The target is Plasmid stabilization system, from the Microgenomates group.

Target sequence: MIKKFYYSSQFEKNFSKLEKNLRTEAIEELNSFAENPEQTHYRIHPLRKKFSGWFSMTISPDLLIIFKFTKADHSAVLVHNIGTHEIYLN

Starting binder: NEEIDELLSMLVVGYFSFARIMSIVKRILRENGLEEEAEEANRIKKEITQVFGDMIDKAVELREEAEAEQ

In silico complex, binder last:
Amino acid sequence: MIKKFYYSSQFEKNFSKLEKNLRTEAIEELNSFAENPEQTHYRIHPLRKKFSGWFSMTISPDLLIIFKFTKADHSAVLVHNIGTHEIYLN
Amino acid sequence: NEEIDELLSMLVVGYFSFARIMSIVKRILRENGLEEEAEEANRIKKEITQVFGDMIDKAVELREEAEAEQ
């Protein structure tokens, strides 16, 4: 169970620009991840290169979240960004 | 407009926090055999998250209007 979430300004800005249904999907997925990270494992992938140490979480085919754990026991998460695969290029 | 940006940040954080609080409440009620109470908690979650979504939509509209006038 994730105990604490931190949200970057970049995430907050991009999240607020999403259509309502995508905002709802993102909330549901982050809630499921918080309650049982193992159950959402299939949507989560470690990233490489400039995002080494970060993870992606697939929300829908064209929507993903980039995040990292901020504690060794994985109890806290920094949510860095949300958007299409273009967010990897930044 | 910095005030609208601050409002949006607070609404987004509140949206995630409320949804999670209500999911935890529902789970605890179900674990204690209080199914009708858990179903009411789920209904309340839906109502409150709808209100947050509407406020986020309105704040985004205000921000877009302010940016278009600049």

All structures and outcomes here were predicted by a model, and none was tested at the bench.

The first variant combined S9->N, I24->L and D54->E in the binder, and seemed to diminish predicted affinity. S9 had hydrogen-bonded to target E12, while I24 and D54 had only grazed target E35 and K20, respectively. The variant could not be placed reliably, so the cause was unclear. The starting design remained the template, meaning the best design so far, on which each new variant was built.

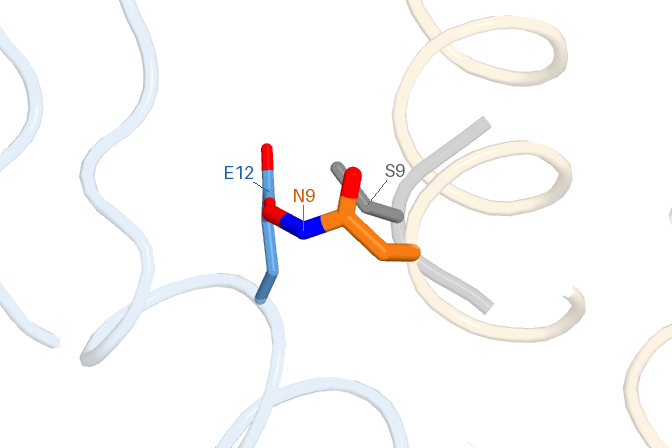
Binder S9->N beside target E12, with the old side chain in gray, the new one in orange and target residues in blue. Throughout, dashed lines are the polar contacts of just the one model drawn; the description keeps to bonds found in a majority of the models.

From what the model said, V13->N with R20->L likely had little effect on binding. N13 gained a hydrogen bond to target E12. Binder R20 had bonded to the backbone of target I2 and rested against A34, whereas leucine lay against target K4 and F5. Binder S23 and I24 also picked up target E35 and M1, respectively. Gains and losses may have cancelled, and the template stayed.

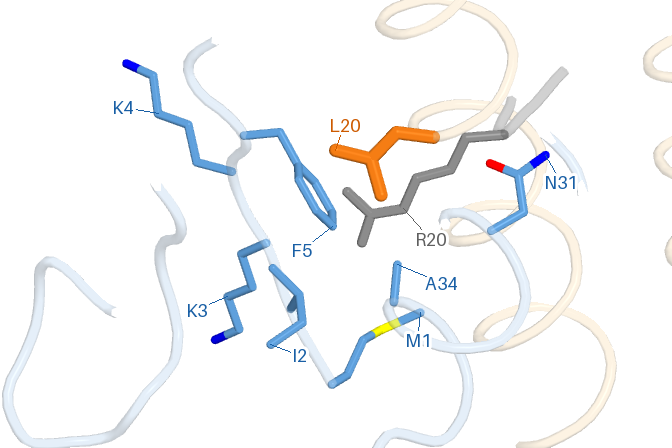
Binder R20->L among target I2, K4, F5 and A34.

With F16->L and I24->Q, predicted binding held steady. Binder F16, on helix 1, sat in a hydrophobic patch formed by target Y7, F11, F15, I27 and L30. Leucine kept all of these but L30, suggesting that an aromatic ring was not essential. Q24 only brushed target M1 and E35. Neither replacement was kept.

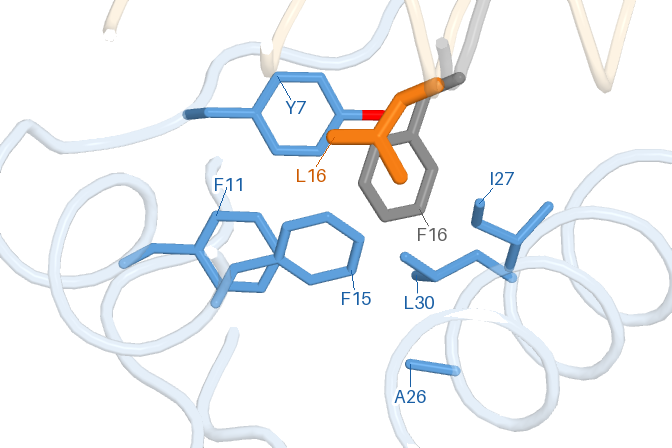
Binder F16->L with target Y7, F11, F15, I27 and L30.

For D57->E, the computed binding verdict was unfavorable. On binder helix 2, D57 had formed salt bridges with target K20 and R23, and with glutamate the model found no convincing bound arrangement. The charge was the same, so the extra methylene may have put the carboxylate in the wrong place. Aspartate stayed.

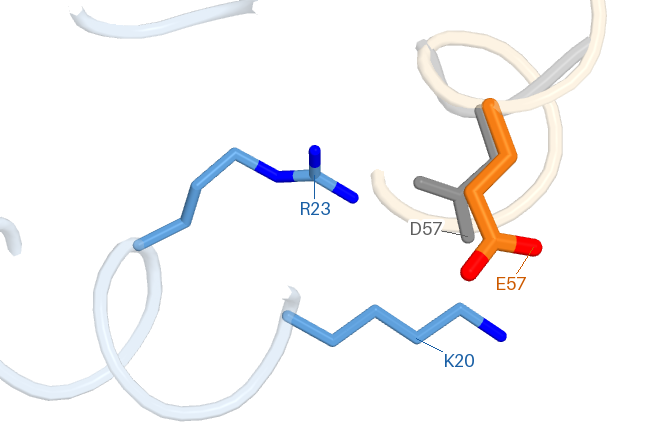
Binder D57->E, laid onto the template's pose, near target K20 and R23.

The predicted effect of F16->Y was that binding got weaker. Phenylalanine had nestled among target Y7, F11, F15, I27 and L30, but the tyrosine variant had no dependable pose and was dropped. Tyrosine adds only a hydroxyl, so a plausible explanation was the cost of fitting that polar group into greasy surroundings.

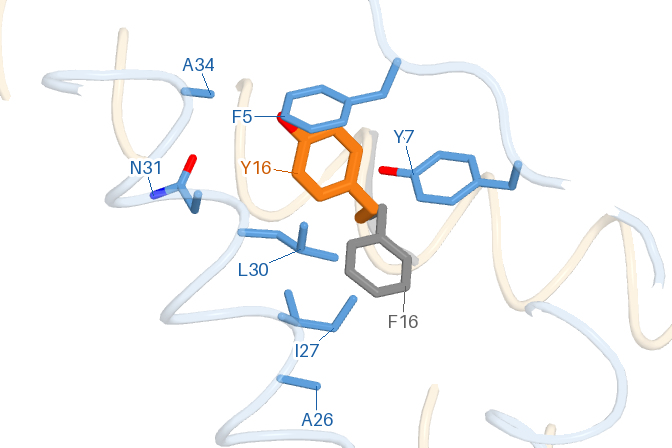
Binder F16->Y with target F5, Y7, I27, L30 and N31.

G53->N seemed to enhance predicted affinity by a large margin. Glycine, on helix 2, had hardly reached target R23. Asparagine packed against target K20 and made hydrogen bonds to R23, including one involving backbone, while binder Y15 gained a hydrogen bond to target T24. A small amide probably suited this polar stretch by supplying bonding partners where glycine had no side chain to offer. This variant became the template.

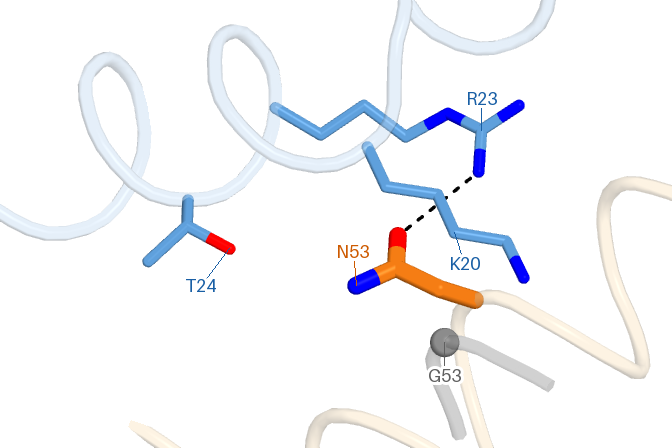
Binder G53->N facing target K20, R23 and T24.

According to the model, L8->F with D54->T likely diminished binding. L8 had only skimmed target S16, and phenylalanine spread across target E12, K13 and S16. Threonine, however, gave up the salt bridge that D54 made with target K20 in this template. Either the lost charge or a bulky ring on a polar surface could have been responsible, and neither replacement was retained.

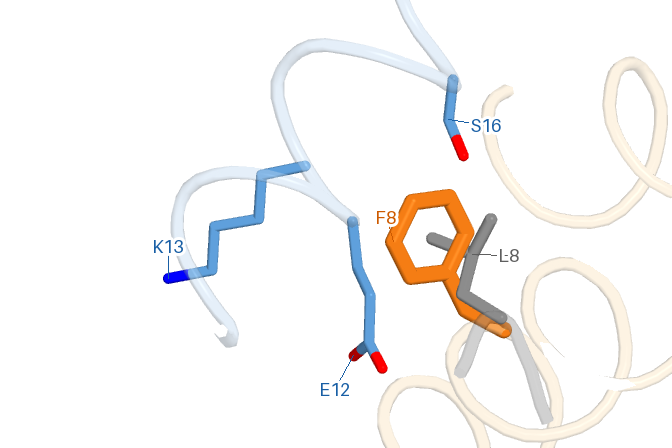
Binder L8->F beside target E12, K13 and S16.

With I56->F, modelled binding weakened. Isoleucine had rested on target S16 and R23, and the ring reached target F15 as well. Over on helix 1, binder F16 lost target F11 and F15 and picked up F5, while binder V12 and R20 gained target Y7 and N31, respectively. The larger residue may have nudged F16 out of its hydrophobic seat, so that added contacts did not pay. I56 stayed.

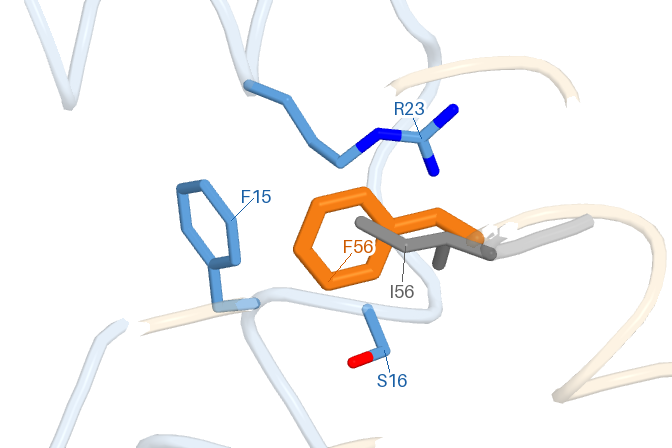
Binder I56->F with target F15, S16 and R23.

Looking at S9->N with R20->Y, the predicted binding verdict was unfavorable. N9 still touched target E12 but lacked serine's hydrogen bond. Y20 lay against target N31 and A34, without arginine's bond to the backbone of target I2. Trading hydrogen bonds for simple packing may have been the cost, though the share of each replacement was unknown. The template was unchanged.

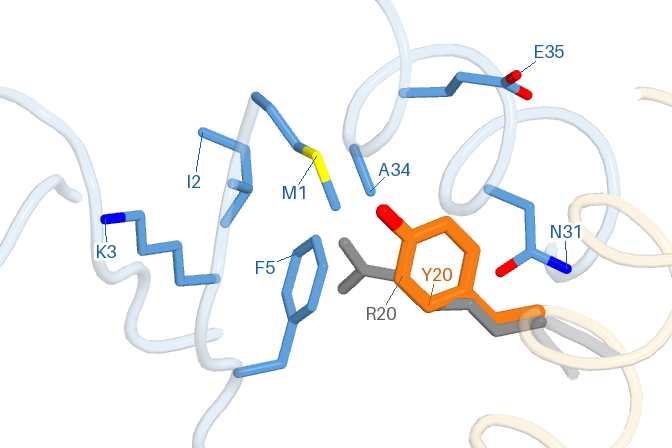
Binder R20->Y near target I2, N31, A34 and E35.

The expected effect of F16->Y, N53->R and D57->S together was much weaker binding. No trustworthy complex emerged, leaving only the old contacts as a guide. The variant altered the residue in the target's hydrophobic patch, removed the asparagine bonded to target R23, and removed the acid paired with target K20 and R23. An arginine facing those basic residues may also have been repelled. All three were discarded.

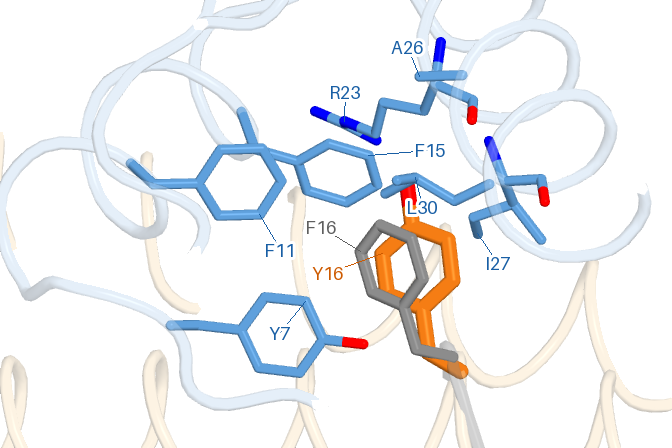
Binder F16->Y, laid onto the template's pose, among target Y7, F11, F15, I27 and L30.

Y15->E with D57->N seemed to diminish computed affinity sharply. Binder Y15 had covered target F15 and I27 and hydrogen-bonded to T24, while D57 had paired with target K20 and R23. The model could not settle on a pose. Putting a charge against nonpolar side chains and neutralizing a salt-bridge partner were both plausible penalties, and the template stood.

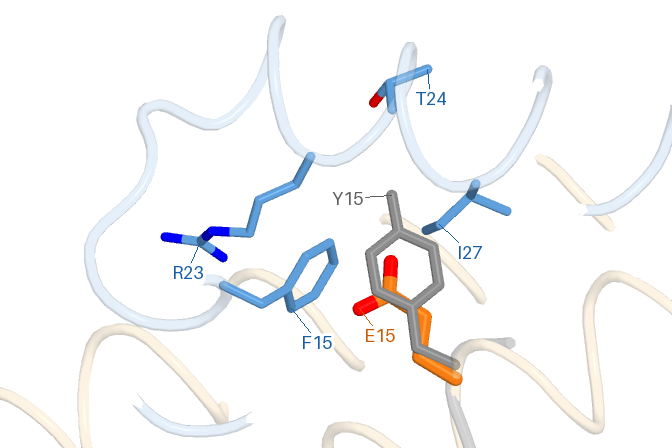
Binder Y15->E with target F15, R23, T24 and I27.

From what the model said, L8->F with V12->T likely diminished binding. F8 leaned on target S16. T12 kept valine's contacts with target E12 and F15 and added F11, and binder N53 gained a hydrogen bond to target T24. These contacts did not explain the decline, although a hydroxyl beside aromatic rings may have been costly. The pair was dropped.

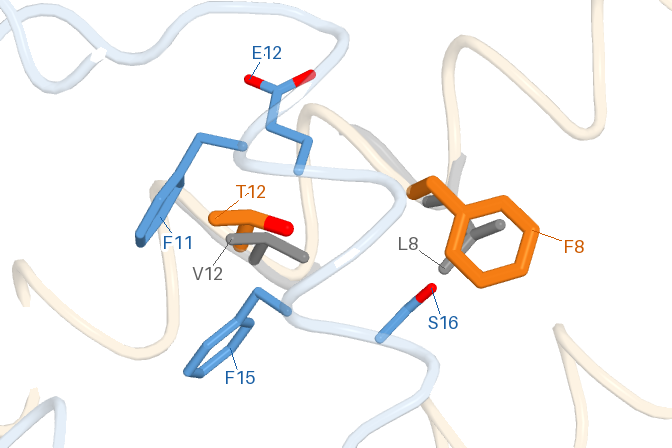
Binder V12->T and L8->F with target F11, E12, F15 and S16.

With Y15->R and F16->Y, predicted binding weakened greatly. These neighbors on binder helix 1 had together covered the hydrophobic surface around target F15 and I27, and the variant had no reliable placement. F16->Y had already been unfavorable alone, and a charge next door may have compounded the problem. Neither went forward.

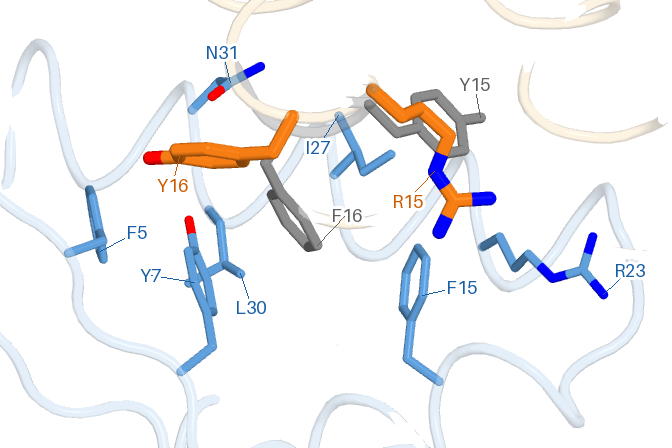
Binder Y15->R and F16->Y, laid onto the template's pose, near target Y7, F15, R23 and I27.

For S23->L with T49->N, the computed binding verdict was favorable. Serine had been at the fringe of target N31 and E35, and leucine packed against N31. N49 made no consistent contact, where threonine had grazed target T24. Elsewhere, binder F16 gained a backbone hydrogen bond to target N31, and binder R20 gained packing against N31 and a salt bridge with target E35. Helix 1 may have settled more snugly, but neither replacement was tried alone. Both entered the template.

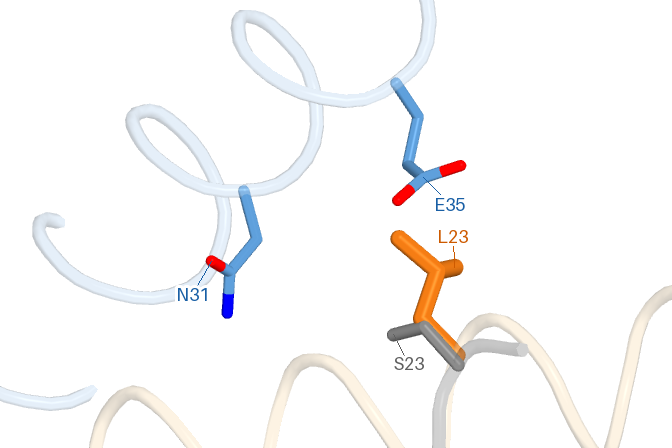
Binder S23->L beside target N31 and E35.

The predicted effect of L8->I with F16->L was that binding got stronger. Binder position 8 still only skimmed target S16. L16 kept target Y7, F11 and F15 but gave up I27, L30 and the bond to N31. Around it, binder V12, V13 and A19 gained packing against target S16, E12 and I27, respectively, while binder Y15 lost its bond to target T24 and binder I24 lost its packing against target E35.

A smaller residue at 16 may have let its neighbors move closer. Since F16->L had been neutral alongside I24->Q, though, the benefit could have depended on I8 or on the intervening changes. This became the template.

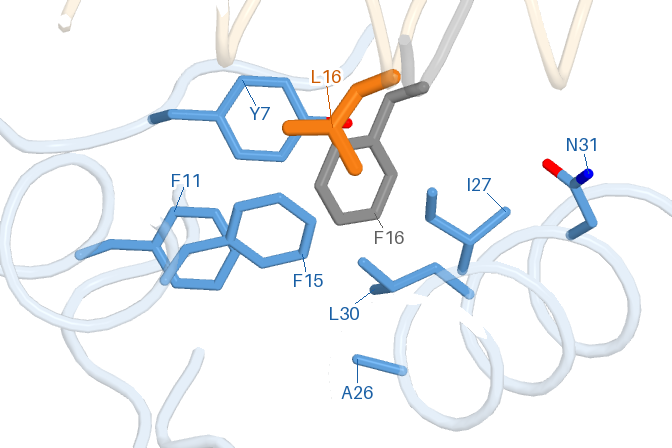
Binder F16->L among target Y7, F11, F15, I27, L30 and N31.

Y15->Q, A19->Y and L23->S together seemed to enhance predicted affinity. Q15 kept contact with target I27 but let go of target F15. Alanine at 19 had reached only target I27, whereas tyrosine extended along I27, E28 and N31. The restored S23 exchanged leucine's packing against target N31 and E35 for a hydrogen bond to N31.

Binder L16 also regained target I27, and binder R20 packed against target A34 and E35, although binder D54 and D57 both lost their salt bridges to target K20. Broader coverage of the target helix may have outweighed those losses, with the credit belonging to the set. All three were carried forward.

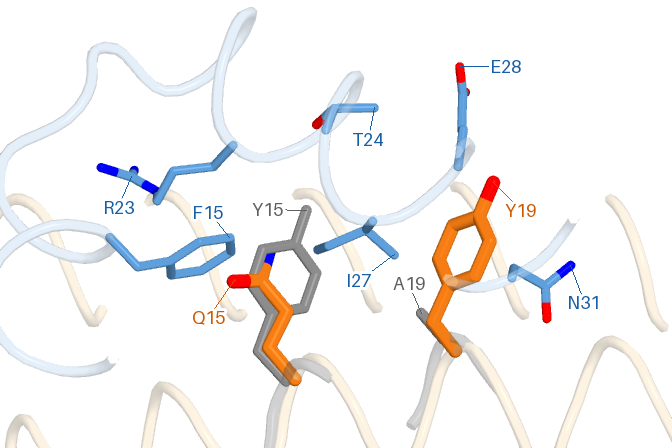
Binder Y15->Q and A19->Y with target F15, T24, I27, E28 and N31.

By the model's account, R27->Q likely made little difference to binding. Arginine had touched target M1 and formed a salt bridge with target E35, which glutamine scarcely reached. Binder R20 also stopped packing against E35. These outlying contacts apparently contributed little, perhaps because water competes well for exposed charges. The template kept R27.

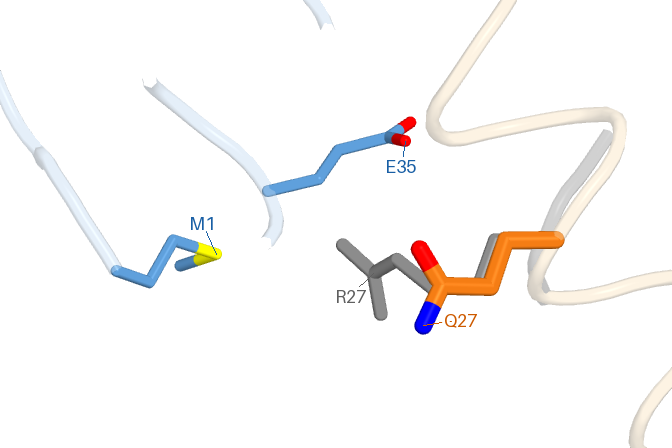
Binder R27->Q near target M1 and E35.

With D57->W, computed binding weakened. Aspartate still held a salt bridge to target R23 in this template, and tryptophan made only glancing contact with that residue. Its bulk apparently could not make up for the lost charge pairing, so D57 stayed.

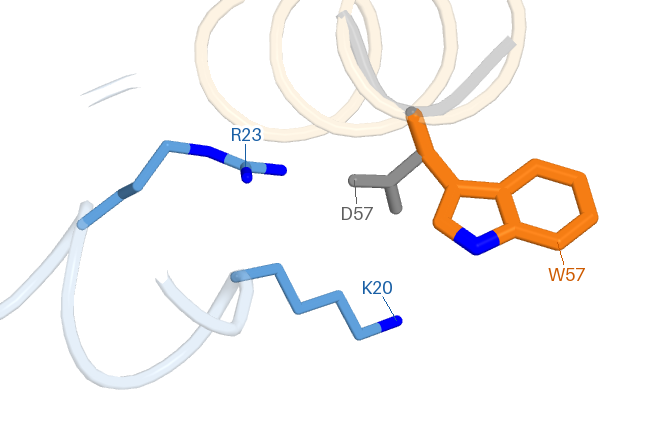
Binder D57->W beside target K20 and R23.

Looking at R20->W, the predicted binding verdict was neutral. Arginine had hydrogen-bonded to target N31, packed against A34 and E35, and formed a salt bridge with E35. Tryptophan instead lay across target I2, K3, K4, F5, N31 and A34. Binder Y19 gained a hydrogen bond to target E28 and lost its packing against N31. Wider packing seemed roughly to balance the lost polar bonds, and the template was retained.

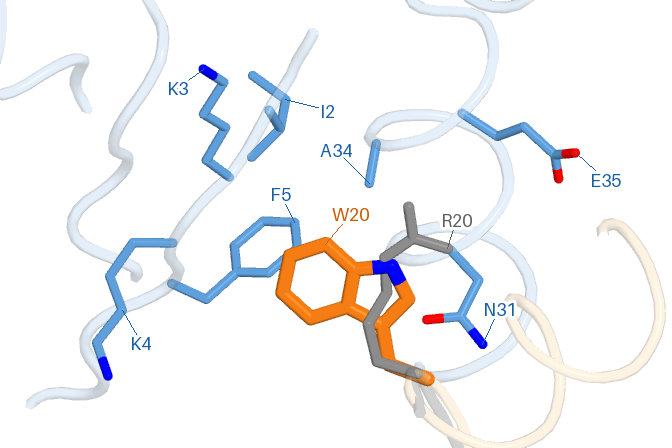
Binder R20->W among target I2, K3, K4, F5, N31, A34 and E35.

The best design overall therefore carried L8->I, Y15->Q, F16->L, A19->Y, T49->N and G53->N, with position 23 back at serine. It was predicted to bind far better than the starting design, and its interface was modelled with confidence.

Final binder: NEEIDELISMLVVGQLSFYRIMSIVKRILRENGLEEEAEEANRIKKEINQVFNDMIDKAVELREEAEAEQ

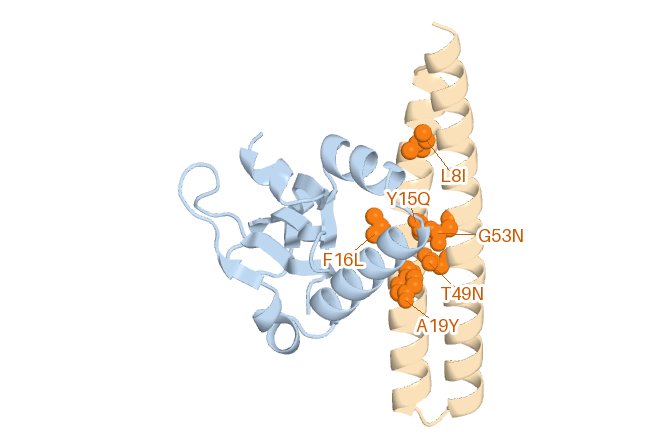
The whole final complex, with the target in pale blue, the binder in pale orange and the side chains that differ from the start as orange spheres.

For this target, the predictions favored a nonpolar center on binder helix 1, with L16 against target Y7, F11 and I27, and V12 against target E12, F15 and S16. Position 16 accepted leucine or phenylalanine. Beside it, the preferred combination had Q15 on target I27, Y19 along target I27, E28 and N31, and S23 bonded to N31, while S9 kept its hydrogen bond to target E12. Binder positions 20 and 27 were more forgiving, tolerating tryptophan and glutamine, respectively.

On helix 2, the predictions favored compact side chains facing the region around target R23. Asparagine at binder 53 gave the clearest gain from a single replacement, and in the final model it bonded to target R23 and T24, with binder N49 also reaching T24. Binder I56 and V60 supplied aliphatic packing against target S16, and D57 supplied a short acid for target R23.

The single replacements to avoid, going by the model, were tyrosine at binder 16, phenylalanine at 56, and glutamate or tryptophan at 57. Charged residues at 15, phenylalanine at 8 and asparagine at 9 also appeared only in variants with weaker predicted binding, though always alongside other replacements.